# Fitting a nanobody to a DUF302 domain

Let's begin with an arginine. It sits on a helix of our target, a bacterial DUF302 domain-containing protein, where glutamates and a leucine from the starting nanobody converge on its long, positively charged side chain. Every structure and every effect on binding here comes from a model's prediction and assessment of the interface, with nothing measured.

Here is the target: MRYLLIATLALFGSLSIPPAHAGGNGLITLRSAHSMTRTIQRLRSALRAKGMSVFAQIDHARGAGRVGLELRPTTLLIFGNPKMGTLLMECKQGVGIDLPQKMLAWRDARGRVWLTYNDPRYLAGRHHLGRCGAATIRKMSVILRRFAKAAVAP

And here is the starting nanobody: QVQLQESGGGLVQAGGSLRLSCAASGSISRIDEMGWYRQAPGKLRELVAAITDDGSTEYADSVKGRFTISRDNAKNTVYLQMNSLKAEDTAVYYCNAAIRYGWITLPYWGQGTQVTVSS

We number sequentially along each chain, without an antibody numbering scheme. Our arginine is target R48, on a helix with Q41, R44 and S45. Next comes a target strand, including F55 through D59, and then a helix bearing R62, G63 and R66. The nanobody's CDR1 and CDR2 loops face the first helix, while CDR3 runs along the strand. Each design modifies the best one so far, which we'll call the parent sequence.

## 1. E58M + R100S

We start with E58M in CDR2 and R100S in CDR3, and predicted affinity falls steeply. In the parent sequence, binder E58 hydrogen-bonds to target S45 and forms a salt bridge with R48, while binder R100 lies against target R62. After the replacements, the model cannot place the nanobody reliably. Losing the polar contacts of E58 is a plausible cause, but we can't separate the two changes.

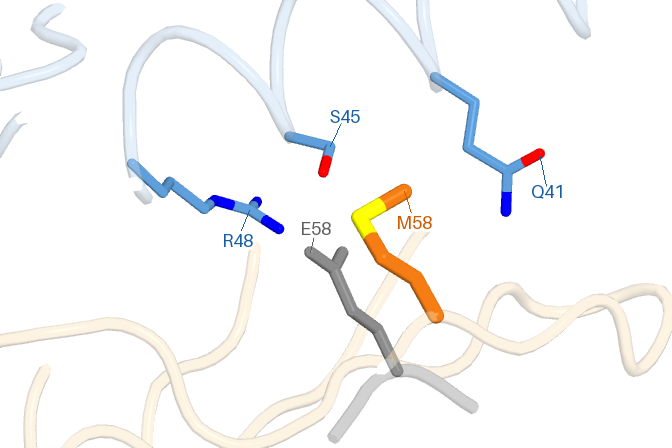
E58M beside target Q41, S45 and R48, with the old side chain gray, the new one orange and the target's residues blue. Throughout, dashed lines are the polar contacts of just the one model drawn; the text counts only contacts that most of the models share.

## 2. E33G + L106I

With E33G + L106I, the nanobody is much less likely to bind, by the model. Binder E33, in CDR1, normally forms salt bridges with target R44 and R48, and binder L106, in CDR3, rests on target A56. No dependable complex emerges now. Glycine offers the arginines no countercharge, although the differently branched isoleucine could also contribute.

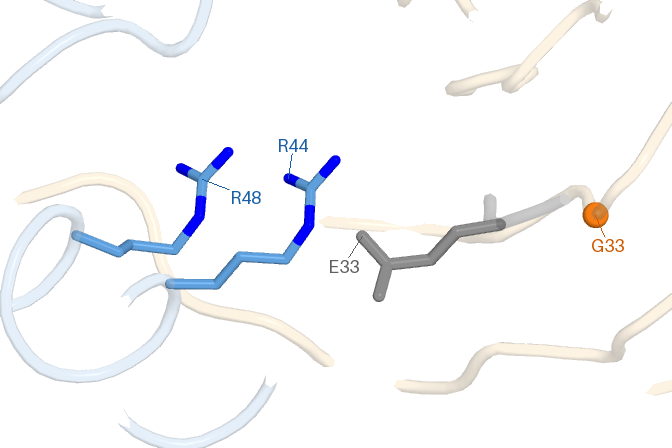
E33G with target R44 and R48.

## 3. E33P

E33P on its own is expected to reduce affinity. Proline still leans on target R44, but the salt bridges disappear, as does the contact between binder I104 and target I58. Apparently, touching an arginine is a poor substitute for balancing its charge, and proline may constrain the backbone too.

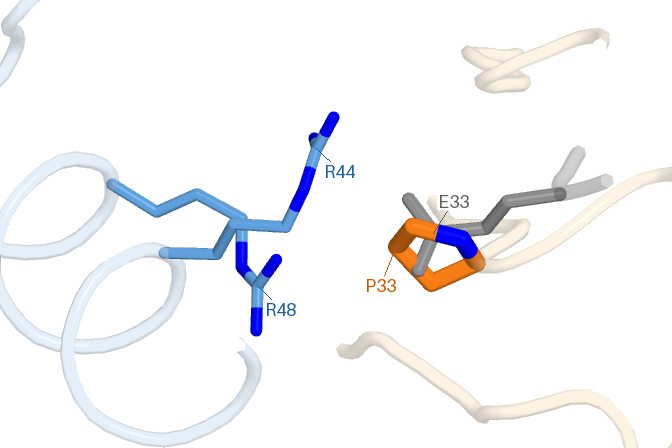
E33P facing target R44 and R48.

## 4. T52I

Now take T52I, in CDR2: predicted affinity rises. The threonine has no consistent partner, whereas isoleucine just grazes target Q41 and R48. Binder E58 also settles against target S45, while binder R100 and I104 stop packing against target R62 and I58, respectively. A larger, nonpolar side chain may fill this edge of the interface better. We carry T52I forward.

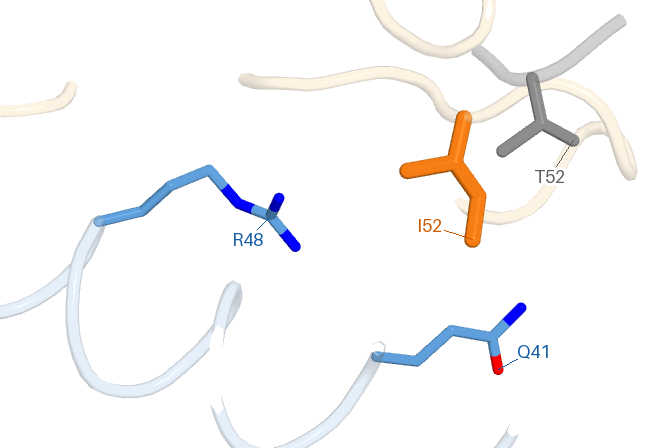
T52I near target Q41 and R48.

## 5. T105A

T105A, in CDR3, is expected to reduce affinity sharply. Binder T105 shares a backbone hydrogen bond with target Q57, as neighboring strands do in a sheet. Alanine has the same backbone groups, yet the model finds no convincing arrangement. Perhaps threonine, which favors extended conformations, holds this segment in shape for pairing.

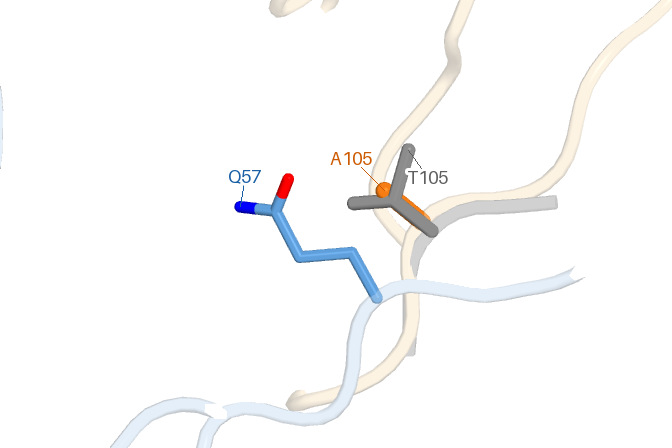
T105A alongside target Q57.

## 6. T105I

What about T105I? Predicted affinity again drops a long way. Isoleucine branches near the backbone as threonine does, keeps the bond to target Q57 and adds packing against it. Binder G102 even gains a backbone hydrogen bond to target R62. These contacts don't explain the result, though both replacements at 105 remove a hydroxyl, which may matter.

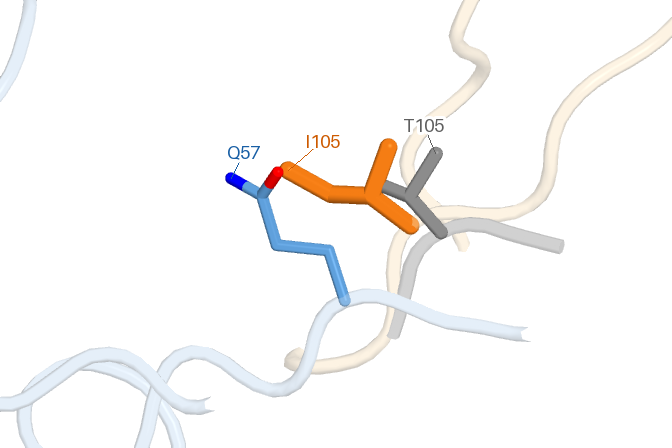
T105I alongside target Q57.

## 7. S29G + I52T

Combining S29G in CDR1 with the reversal I52T makes binding less likely, by the model. Binder position 29 has no lasting contact as either serine or glycine. At 52, threonine gives up the light touch on target Q41 and R48. That agrees with design 4, although an effect of the more flexible glycine remains possible.

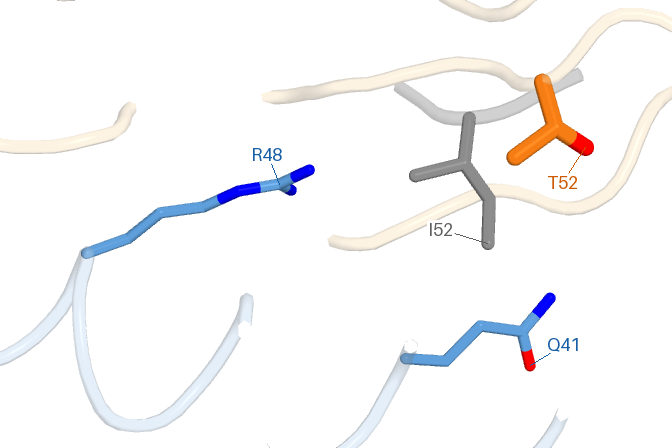
I52T near target Q41 and R48.

## 8. A98D + W103D

Next come A98D + W103D, both in CDR3, and predicted affinity falls heavily. In the parent sequence, binder A98 skims target R44. Binder W103 spreads over target I58, D59, R62, G63 and R66, with a backbone bond to D59.

Now the nanobody docks differently. Its D98 forms salt bridges with target R145 and K149, and its D103 brushes target N25 and T29. New salt bridges can look attractive, but these belong to another arrangement, in which the tryptophan's contacts are gone.

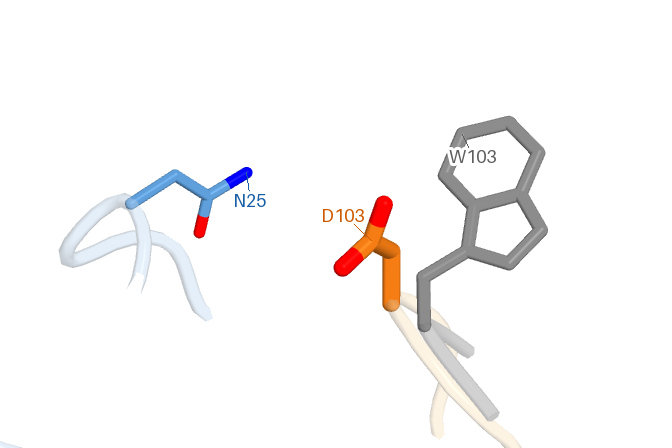
W103D with target N25, the old binder superimposed on the new pose.

## 9. R100N + W103Y

The pair R100N + W103Y is expected to enhance affinity. Binder R100 holds a positive charge close to target R62, while the neutral asparagine makes no regular contact. Tyrosine at 103 covers less ground than tryptophan, but retains packing on target I58, D59 and G63, along with the backbone bond to D59. Elsewhere, binder E33 gains packing against target R44, and binder I104 against target A56.

Relief of charge repulsion is a reasonable reading, though the smaller ring could help as well. Both replacements join I52 in the parent sequence.

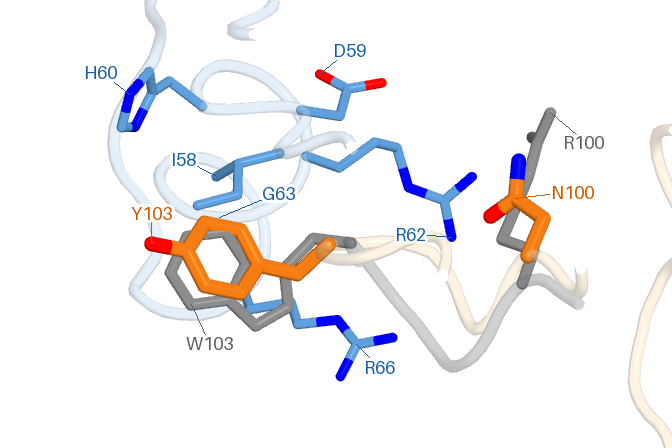
R100N + W103Y among target I58, D59, H60, R62, G63 and R66.

## 10. E33W + G102Y

E33W + G102Y leaves the nanobody far less likely to bind, by the model. Tryptophan removes the charge that pairs with target R44 and R48. Tyrosine puts a ring in CDR3 where glycine only skirts target D59 and R62. The model settles on no trustworthy complex, which could reflect lost charge, crowding or both.

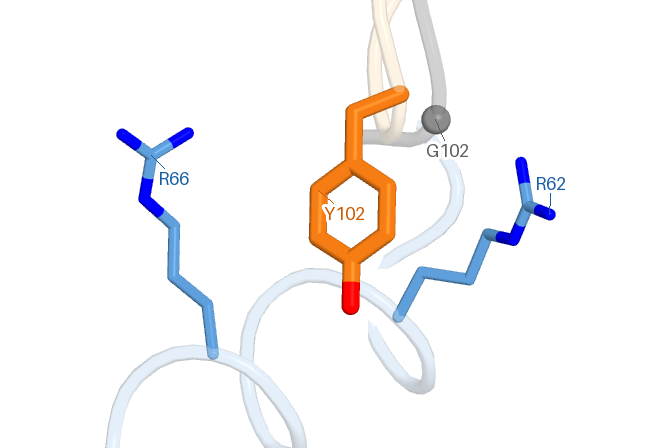
G102Y beside target R62 and R66.

## 11. Y103E

With Y103E, predicted affinity is essentially unchanged. Glutamate preserves the backbone bond to target D59 and the contact with G63. It trades packing on target I58 and D59 for packing on R62 and R66, plus a salt bridge to R66. The charge pairing may roughly compensate for the missing ring, so an aromatic residue seems optional here. The parent sequence keeps Y103.

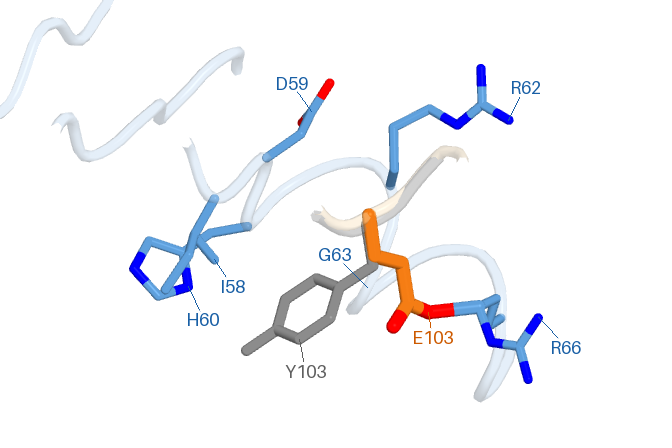
Y103E among target I58, D59, H60, R62, G63 and R66.

## 12. I52T + Y101R

When I52T is paired with Y101R in CDR3, predicted affinity plunges. Binder I52 lightly contacts target Q41 and R48 in the parent sequence, binder Y101 has no stable partner, and the new design has no reliable placement. We already have evidence against threonine at 52. An extra positive charge near this arginine-rich surface may add to the cost, but we haven't seen Y101R alone.

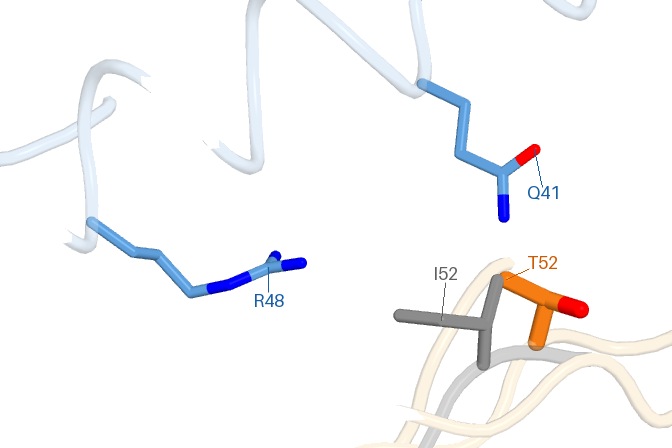
I52T with target Q41 and R48.

## 13. G102S

G102S makes the nanobody less likely to bind, by the model. Where glycine hardly meets the target, serine makes a backbone hydrogen bond to target R62, and both bonds to and rests against R66. Binder N100 and Y103 also gain contacts with target R62, and binder L106 takes over from I104 on target A56.

The added contacts don't account for the decline. Possibly the loop prefers a backbone shape that glycine adopts more easily.

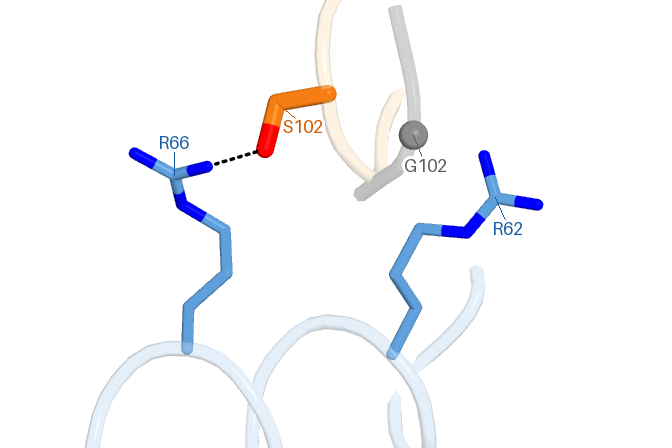
G102S beside target R62 and R66.

## 14. A50R

Back in CDR2, A50R is expected to reduce affinity greatly. Binder A50 sits just within reach of target R48, and with arginine there, the model can no longer dock the nanobody with confidence. A long, positive side chain probably crowds and repels the target's own arginine.

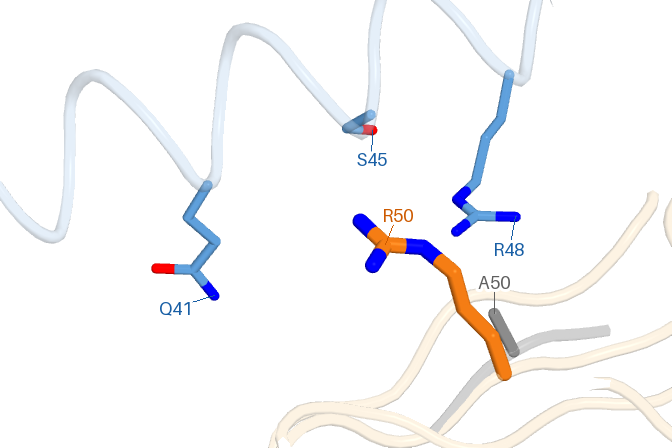
A50R near target Q41, S45 and R48.

## 15. E58Q

For E58Q, predicted affinity rises. Glutamine is about the size of glutamate, but its neutral amide can donate hydrogen bonds as well as accept them. The salt bridge to target R48 becomes a hydrogen bond, the contacts with target S45 remain, and a new bond reaches the S45 backbone. Binder A50 also closes up against target R48.

This hydrogen bonding seems to be worth more than the charge at 58. Q58 enters the parent sequence.

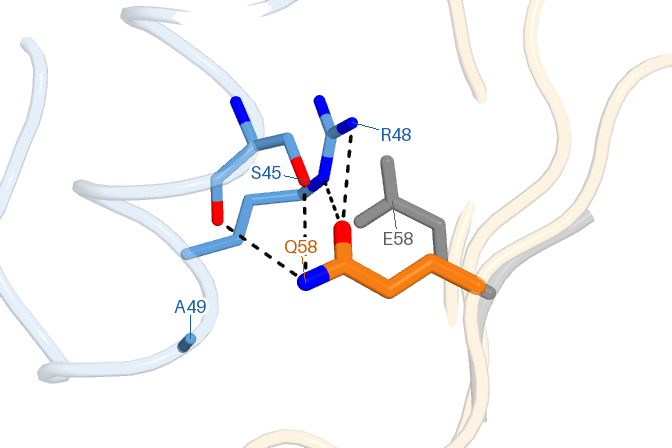
E58Q facing target S45, R48 and A49.

## 16. I104P

I104P, in CDR3, makes binding much less likely, by the model. Isoleucine lies against target A56, whereas proline only brushes target Q57 and I58. Next door, binder Y103 loses its backbone bond to target D59 and its packing on R66, although binder Y101 gains a backbone hydrogen bond to target R66. Proline has a restricted backbone and no amide hydrogen, so it probably distorts the strand pairing.

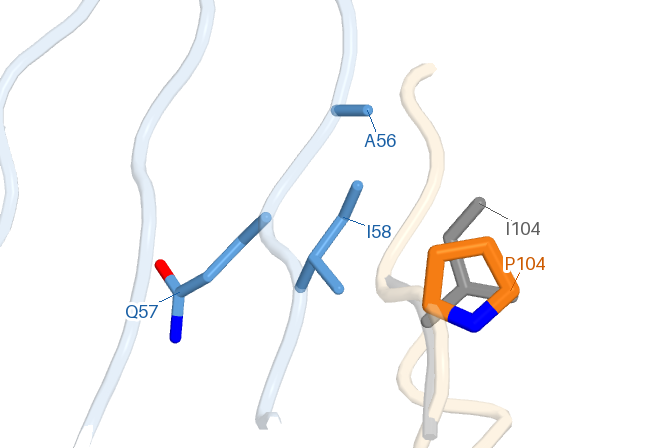
I104P along target A56, Q57 and I58.

## 17. E33Y

With E33Y, predicted affinity falls far below that of the parent sequence. The salt bridges to target R44 and R48 give way to a glancing contact with R48. As with glycine, proline and tryptophan at this position, the likely problem is the missing negative charge. E33 stays.

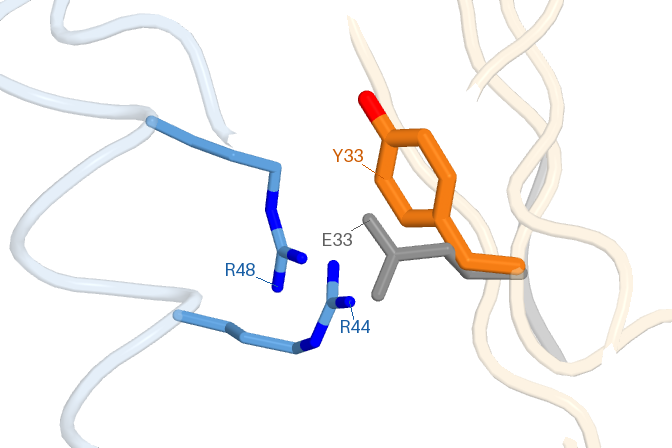
E33Y facing target R44 and R48.

## What this target wants from a binder

The best overall is design 15, which carries T52I + E58Q + R100N + W103Y. Its predicted affinity is far above the starting nanobody's, and the model is confident about its interface.

Here is its sequence: QVQLQESGGGLVQAGGSLRLSCAASGSISRIDEMGWYRQAPGKLRELVAAIIDDGSTQYADSVKGRFTISRDNAKNTVYLQMNSLKAEDTAVYYCNAAINYGYITLPYWGQGTQVTVSS

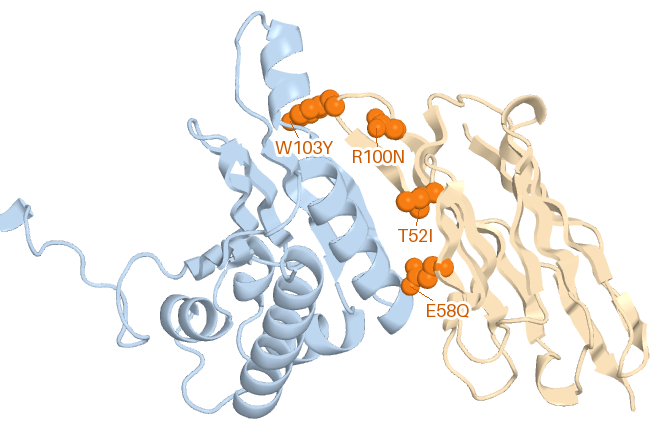
The whole final complex, with the target pale blue, the binder pale orange and side chains that differ from the start as orange spheres.

At the first helix, the predictions favor a glutamate at binder position 33, paired with target R44 and R48. Around it they favor nonpolar packing, with binder L47 and a small A50 against target R48, and binder I52 against target Q41. At binder position 58 they prefer a neutral amide that hydrogen-bonds to target S45 and R48. So two glutamates facing the same arginine can have quite different requirements.

Along the strand, they favor backbone pairing from binder positions 103 and 105 to target D59 and Q57, supported by binder I104 on target A56 and binder P107 on target F55. In this loop, tyrosine and glutamate do about equally well at 103, while threonine at 105 and glycine at 102 beat the alternatives tried. A neutral residue at 100 may help, though that gain comes together with Y103.

Finally, the predictions argue against removing the binder's charge at 33, putting proline at 104, or adding positive charge beside the target's arginines. They also caution against judging a replacement by the contacts it adds, since T105I and G102S both gain contacts while losing predicted affinity.